# A nanobody against a cyanobacterial plasmid stabilization system protein

The nanobody covers a largely helical face of its target, a plasmid stabilization system protein from Cyanophyceae. On this face, acidic side chains and an arginine lie among aliphatic and aromatic ones. All structures here are computed models, and every binding outcome is a prediction drawn from them rather than a measurement.

Target sequence: MTYKVLITPEAELDLEDAYNWYEQQIMGLGSEFIRVVDASFSAIQRNLFACPNIHQQVRKKLIRKFPYGLLYIIDDVRRYRVFGL

Starting nanobody: QVQLQESGGGLVQAGGSLRLSCATSTHLSNLKAVAWFRQAPGKEREFVAVLRISIGFTDYANSVKNRFTISRDNAKNTVYLQMNSLKPEDTAVYYCAAADRMLGYLEPENYGNWGQGTQVTVSS

The predicted pose of the binder on its target:
Amino acid sequence: MTYKVLITPEAELDLEDAYNWYEQQIMGLGSEFIRVVDASFSAIQRNLFACPNIHQQVRKKLIRKFPYGLLYIIDDVRRYRVFGL
Amino acid sequence: QVQLQESGGGLVQAGGSLRLSCATSTHLSNLKAVAWFRQAPGKEREFVAVLRISIGFTDYANSVKNRFTISRDNAKNTVYLQMNSLKPEDTAVYYCAAADRMLGYLEPENYGNWGQGTQVTVSS
Repeated sequence: MTYKVLITPEAELDLEDAYNWYEQQIMGLGSEFIRVVDASFSAIQRNLFACPNIHQQVRKKLIRKFPYGLLYIIDDVRRYRVFGL
Repeated sequence: QVQLQESGGGLVQAGGSLRLSCATSTHLSNLKAVAWFRQAPGKEREFVAVLRISIGFTDYANSVKNRFTISRDNAKNTVYLQMNSLKPEDTAVYYCAAADRMLGYLEPENYGNWGQGTQVTVSS
């Protein structure tokens, strides 16, 4: 079964805002944030069902080192990612 | 649909340099990421480098870090891969890939648009 990862436009903006904020705090911290988020995307892709449901069909993957979680849904046709702070 | 065209591959001696180009059919600001992948004979396609367009973020595979540089020219809608200090193990077909949405940049299956590839051969 082939599933695709879809990131909402709102989640993309949240990522960009967080990147810019962390870079303003310490040069390179935003880049580290993006690398950790990407590792979380890859982890979800390899094991869609590993993270528990937190509400109805929504699952949450905690991001290492940063106070963020990736919210996502698995469905029959495609899956969603909702980026939450 | 975005079209991608690689160029600049060829044969080079170990220690030499090449610059690959990936021309896109759209303004780069319409893309979220442009990446380079490579595939050596008998091996799987592997990540080389990525440029996230809107924030200027770059990342590299460990095997090429400090030798390869990804950059862009917005006026030409082109992304480059400058490859220095080339080694025989860099021999591969190099592909550019593009995504119009944010996604995990390391996985080839996350990119919806691919070039046809350009051969880089590094002789010892």

Residues are numbered sequentially along each chain, without an antibody numbering scheme. In the starting model, the binder's CDR1 reaches target Glu12 and Glu16. CDR2 spans target residues from Glu16 and Tyr19 to Ile34, Arg35 and Asp38, while CDR3 meets Glu12, Leu15, Asp38, Ser42 and Gln45.

Each variant carries one mutation in the binder and is compared with the reference, the best design up to that point. A mutation carries forward only if its variant becomes the reference.

## Around target Asp38 and Arg35

Y105F removes the hydroxyl from CDR3 Tyr105, which rests against target Asp38 and hydrogen-bonds to it through the backbone. The mutation makes predicted binding weaker. The variant cannot be placed reliably on the target, so its contacts are unknown. Phenylalanine keeps both the ring and the backbone, which suggests that the hydroxyl matters in a way the original contacts do not show.

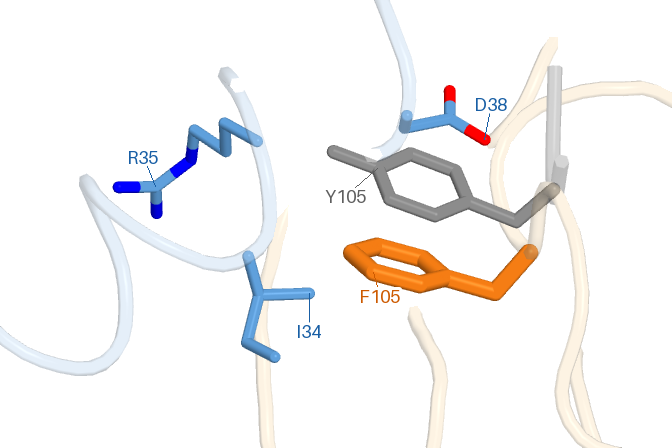
Y105F near target Ile34, Arg35 and Asp38, with the old side chain in gray, the new one in orange and target residues in blue. Only one of the repeated predictions is pictured each time, with dashes for its possible hydrogen bonds; a bond that most other predictions lack is treated as absent in the text.

D59I puts a branched hydrocarbon in place of CDR2 Asp59, which lies against target Arg35. With this change, the modeled complex seems far more loosely bound, and no dependable binding arrangement emerges. Although the original contact is not a salt bridge, a small acidic residue probably suits the neighboring positive charge much better than isoleucine does.

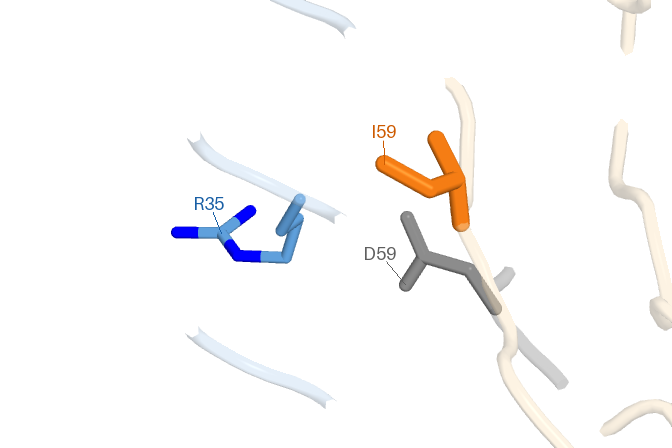
D59I beside target Arg35.

## The two ends of the CDR3 footprint

R101L replaces a CDR3 arginine that only grazes target Glu12. It is expected to improve binding. Leu101 settles against Val5 and Ile7 on a target strand, and the binder's Met102 gains contact with Glu16. The likely explanation is that the arginine gets little from its charge, whereas leucine can cover a hydrophobic patch beside the helices. This variant becomes the reference.

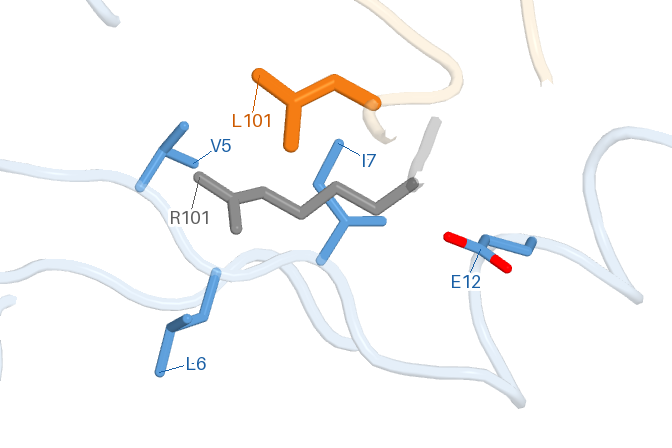
R101L with target Val5, Leu6, Ile7 and Glu12.

E107D shortens CDR3 Glu107 by one methylene. The glutamate hydrogen-bonds to target Ser42 in the starting model, but in the reference it merely brushes Ser42 and Gln45. The computed effect on binding is favorable. Asp107 retains only a glancing contact with Gln45, so the contacts do not explain the gain. The reference now carries both R101L and E107D.

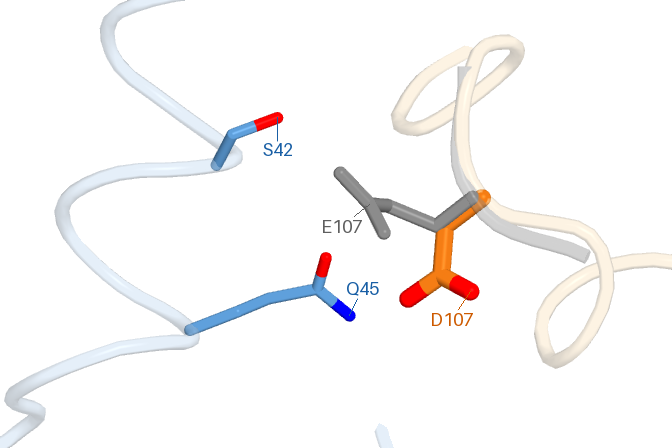
E107D near target Ser42 and Gln45.

## CDR2 across the helices

F57N exchanges an aromatic ring for a small amide. The binder's Phe57 lies against target Tyr19, Ser31, Ile34 and Arg35. The predicted hold on the target becomes looser. Asn57 still touches Tyr19 and forms a hydrogen bond to Ser31, but it leaves Ile34 and Arg35. Elsewhere, binder Arg52 picks up Ile34, and binder Ser54 loses its hydrogen bond to Glu16. The new polar contact apparently cannot make up for the ring's broad coverage.

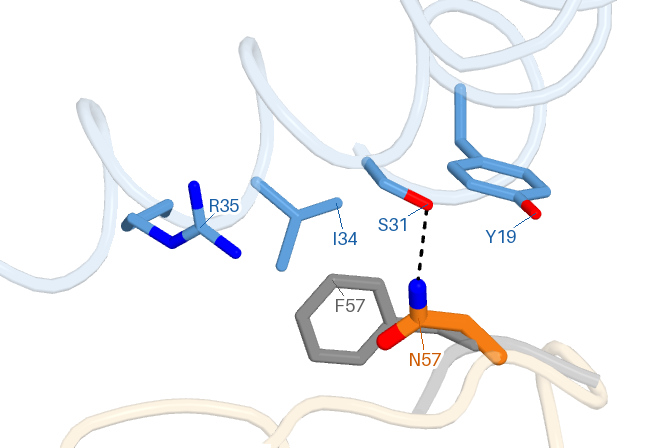
F57N among target Tyr19, Ser31, Ile34 and Arg35.

S54D places a negative charge at CDR2 Ser54, a hydrogen-bond partner of target Glu16. It makes binding much weaker in the prediction. Asp54 sits close to the like charge of Glu16, and binder Leu101 loses its contacts with Val5 and Ile7. Repulsion where there was a hydrogen bond is the probable cause, and it may shift the binder enough to disturb CDR3 as well.

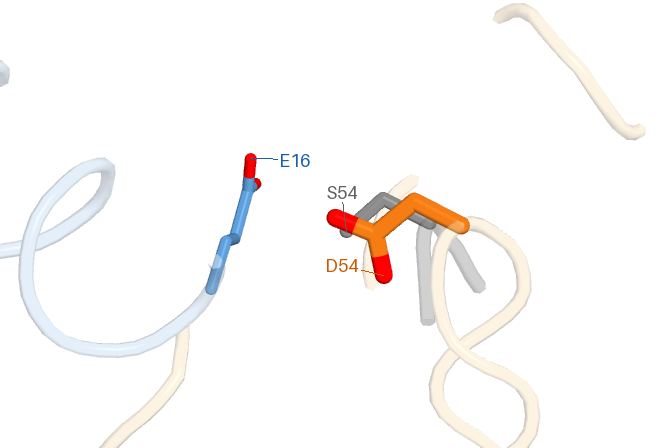
S54D beside target Glu16.

F57Y adds a hydroxyl to the Phe57 ring, which spans target Tyr19, Ser31, Ile34 and Arg35. The modeled complex then seems more loosely bound. Tyr57 keeps its other partners but no longer reaches Arg35, and binder Asp59 loses Arg35 too. Even this small addition appears to unsettle the way CDR2 fits against the arginine.

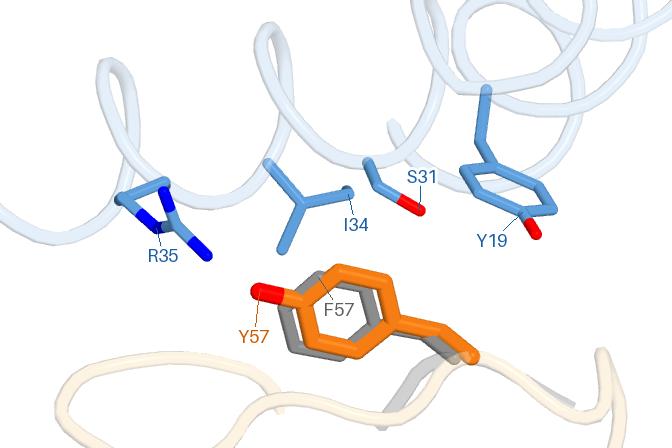
F57Y among target Tyr19, Ser31, Ile34 and Arg35.

## CDR3 and CDR2 near target Asp38 and Ile34

L106K introduces a positive charge at CDR3 Leu106, which has only slight contact with target Asp38. It is expected to weaken binding. Lys106 remains just as marginal and forms no salt bridge. Binder Leu103 gains contact with Asp38, but Ser54 loses its hydrogen bond to Glu16, Leu101 leaves Val5, and Met102 leaves Glu12. These scattered losses suggest that Leu106 helps shape the loop, and a nearby acid does not by itself make lysine useful.

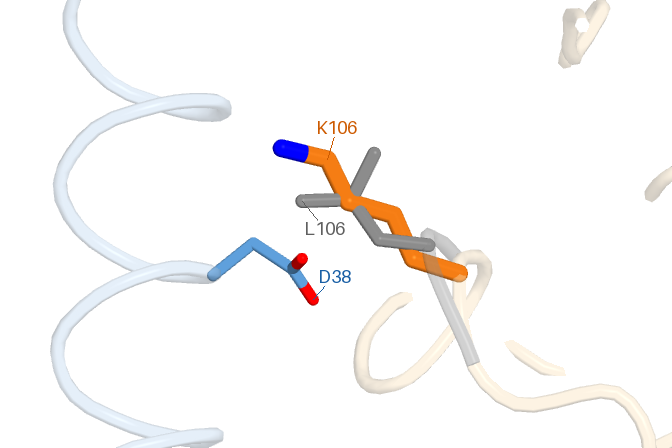
L106K near target Asp38.

F57W installs a larger ring system where Phe57 meets target Tyr19, Ser31, Ile34 and Arg35. The predicted effect on binding is strongly unfavorable. Trp57 keeps all of those partners and adds a hydrogen bond to Ser31, while binder Asp59 loses contact with Arg35. The indole may crowd its neighbor, though the contacts hardly account for so large a drop. As with asparagine, a hydrogen bond to Ser31 comes with no overall benefit.

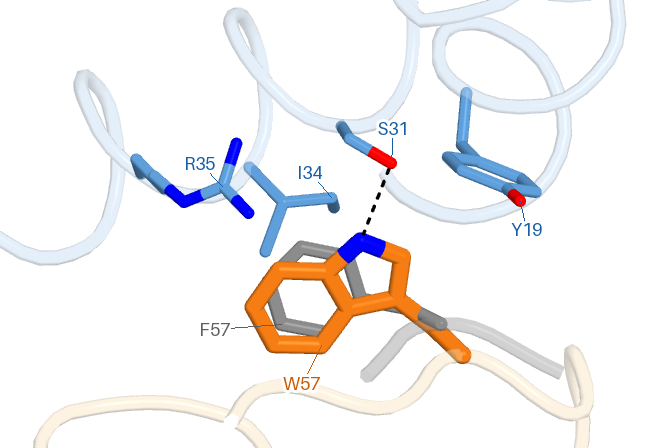
F57W among target Tyr19, Ser31, Ile34 and Arg35.

F57T substitutes a short, branched, polar side chain for the same ring, in its place against target Tyr19, Ser31, Ile34 and Arg35. The binder's computed hold is much looser, and the modeling does not settle on a trustworthy complex. Threonine is probably too small to span this surface. Since smaller, larger and hydroxylated replacements all fall short, the site seems to need phenylalanine's particular size and nonpolar character.

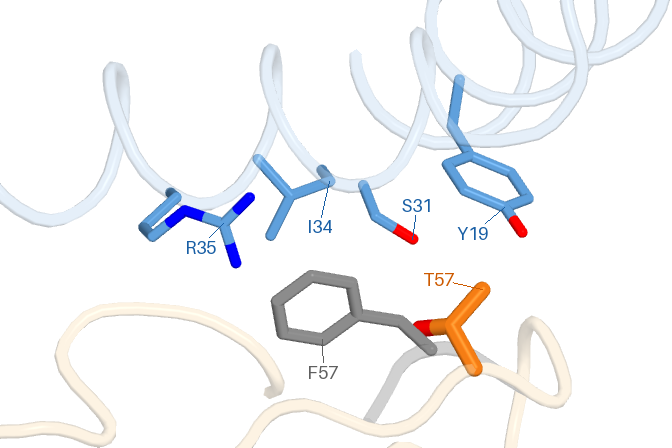
F57T among target Tyr19, Ser31, Ile34 and Arg35.

## Along the helix from Arg35 to Gln45

Y105H gives CDR3 a smaller, more polar ring where Tyr105 leans on target Asp38 and bonds to it through the backbone. This makes predicted binding far weaker. His105 scarcely reaches Asp38, and the backbone hydrogen bond is gone. Together with Y105F, the result suggests that aromaticity alone is not enough, and that the full tyrosine side chain helps seat this stretch of the loop.

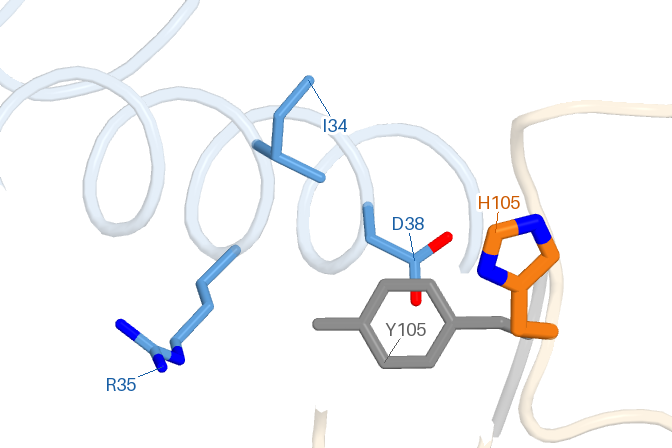
Y105H near target Ile34, Arg35 and Asp38.

N110V removes the amide of CDR3 Asn110, which hydrogen-bonds to target Gln45. With valine here, the complex seems less tightly bound in the model. Val110 makes no persistent contact with the target. Its side chain cannot form hydrogen bonds, so the binder probably gives up a useful polar link and gets no packing in return.

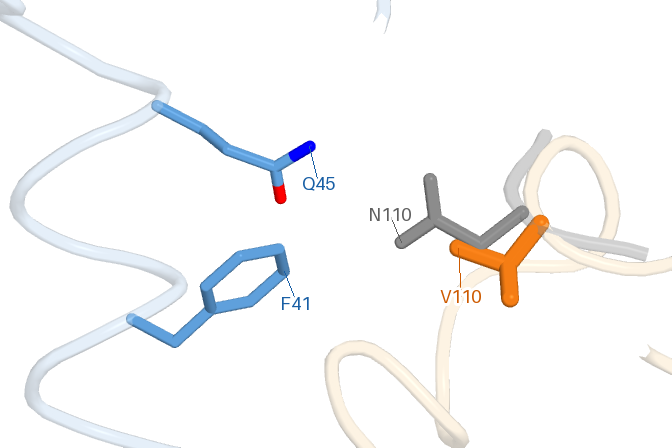
N110V near target Phe41 and Gln45.

D59R reverses the charge of CDR2 Asp59, next to target Arg35. It is expected to weaken binding greatly. The variant's position on the target is too uncertain for contacts to be read. Repulsion between the arginines is plausible, but neutral isoleucine also fares very poorly, so losing the compact, acidic aspartate may be the common cause.

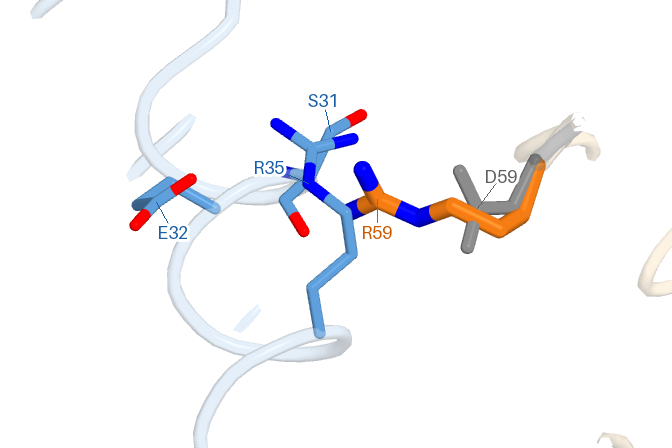
D59R laid onto the earlier design's pose, with target Ser31, Glu32 and Arg35.

## The pocket between strand and helices

L103S truncates CDR3 Leu103, which nestles among target Ile7, Leu15, Val37 and Phe41. The computed verdict on binding is strongly unfavorable, and no reliable bound structure is obtained. These target residues form a hydrophobic pocket. A small hydroxyl side chain would leave it mostly empty, probably depriving the loop of an anchor.

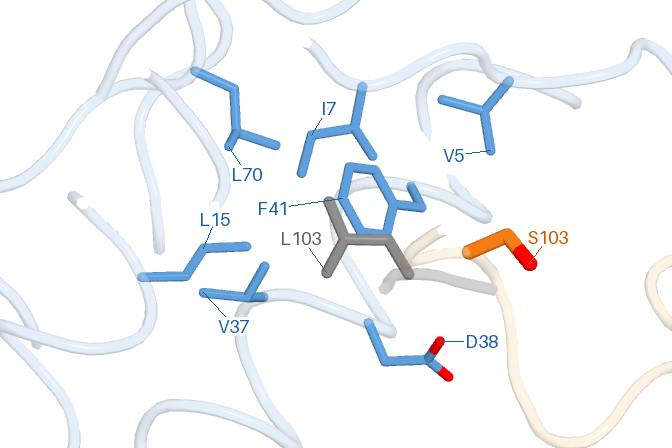
L103S with target Val5, Ile7, Leu15, Val37, Asp38, Phe41 and Leu70.

L103F enlarges the same binder residue within its surroundings of target Ile7, Leu15, Val37 and Phe41. The predicted grip on the target loosens. Phe103 keeps these contacts and also touches Asp38, but binder Leu101 loses Ile7 and Met102 loses Glu16. The ring seems to fit at its neighbors' expense. Retaining hydrophobic bulk costs less than removing it, yet leucine appears the closer match.

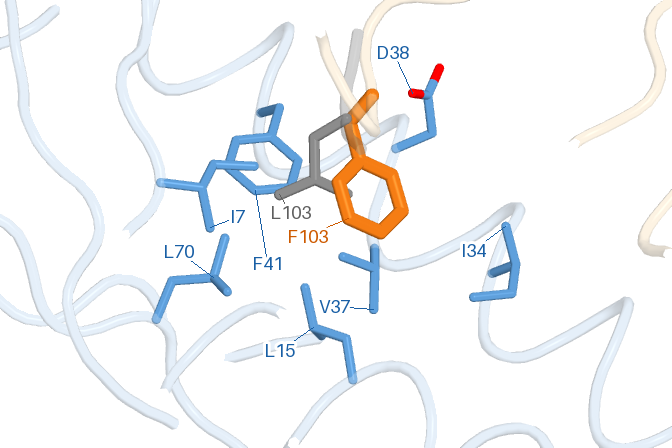
L103F with target Ile7, Leu15, Ile34, Val37, Asp38, Phe41 and Leu70.

## CDR1 and CDR2 beside the acidic residues

R52K keeps the positive charge of CDR2 Arg52, which forms a salt bridge with target Asp38. It makes no real difference to predicted binding, and the reference is unchanged. Lys52 lies against Ile34 and does not form the salt bridge. Either that bridge contributes little overall, or the contact with Ile34 offsets its loss.

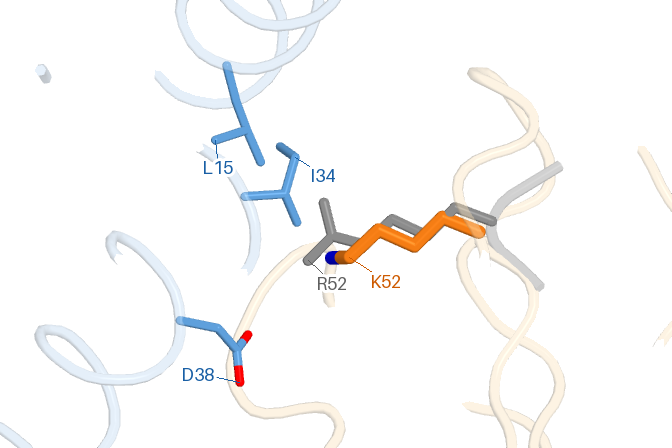
R52K near target Leu15, Ile34 and Asp38.

K32R swaps one basic side chain for another at CDR1 Lys32, the salt-bridge partner of target Glu12. The modeled complex seems more weakly held as a result. Arg32 keeps the bridge and also rests against Glu12. Binder Arg52 gains a salt bridge with Glu16 and Leu103 reaches Asp38, while Met102 loses Glu16. The contacts offer no clear reason for the decline, although the bulkier guanidinium may displace nearby side chains.

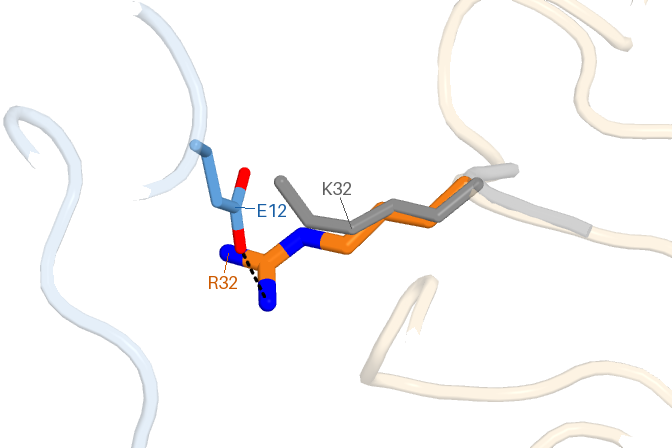
K32R beside target Glu12.

I55D puts a carboxylate at CDR2 Ile55, which lies against target Glu16 and Tyr19. It is expected to weaken binding severely. The model cannot locate this variant on the target with any assurance. Aspartate would remove a nonpolar surface from Tyr19 and bring negative charge toward Glu16, the same likely conflict as in S54D.

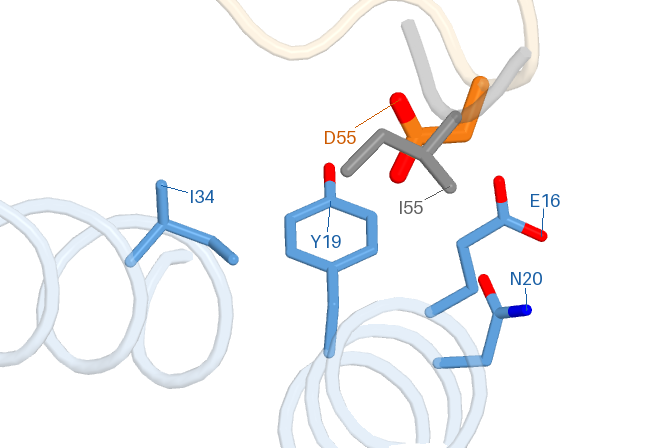
I55D laid onto the earlier design's pose, with target Glu16, Tyr19, Asn20 and Ile34.

R52L removes the charge from CDR2 Arg52, and with it the salt bridge to target Asp38. The predicted effect on binding is favorable. Leu52 makes only light contact with Ile34, while binder Leu103 now touches Asp38. That contact also appears in variants with weaker predicted binding, so it is not a sufficient explanation. With lysine neutral and leucine beneficial, a compact, uncharged side chain may simply be easier to bury here. This variant becomes the reference.

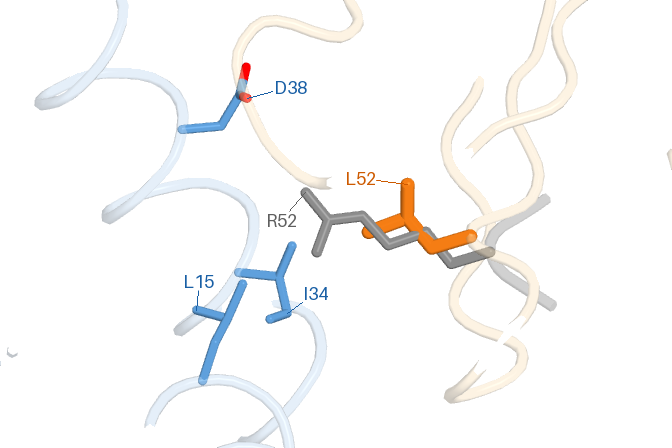
R52L near target Leu15, Ile34 and Asp38.

## The resulting interface

The best design overall combines R52L, R101L and E107D. It is predicted to bind far better than the starting nanobody, and its interface is modeled with confidence.

Final nanobody: QVQLQESGGGLVQAGGSLRLSCATSTHLSNLKAVAWFRQAPGKEREFVAVLLISIGFTDYANSVKNRFTISRDNAKNTVYLQMNSLKPEDTAVYYCAAADLMLGYLDPENYGNWGQGTQVTVSS

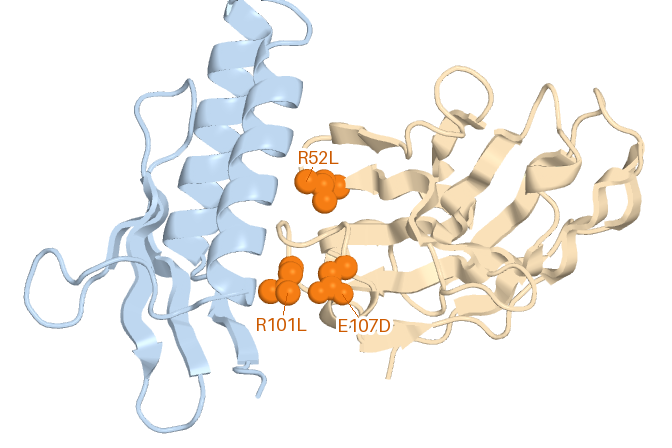
The whole final complex, with the target in pale blue, the binder in pale orange and side chains that differ from the start as orange spheres.

## What this target wants from a binder

The predictions favor well-fitted hydrophobic side chains at the heart of the interface. Binder Leu103 fills the pocket formed by target Ile7, Leu15, Val37 and Phe41, and Leu101 extends the coverage over Val5 and Ile7. Between them, Met102 meets Glu12 and Leu15. In CDR2, Phe57 spans target Tyr19, Ser31, Ile34 and Arg35, with Ile55 alongside on Glu16, Tyr19 and Ile34.

Around these, the models favor specific polar partners: binder Lys32 for target Glu12, Ser54 for Glu16, Asp59 beside Arg35, and Asn110 for Gln45. Target Asp38 is met by backbone hydrogen bonds from Gly104 and Tyr105, and tyrosine is preferred to either alternative ring. Leucine is favored at binder positions 52 and 106, and aspartate at 107, although all have little direct contact with the target.

The predictions argue against acidic residues at binder positions 54 and 55 near target Glu16, against replacing Asp59 with a hydrophobic or basic residue, and against shrinking or enlarging the side chains at 57 and 103. They also give little support to placing a positive charge beside every target acid, since an extra salt bridge or hydrogen bond can accompany weaker predicted binding when the surrounding fit changes.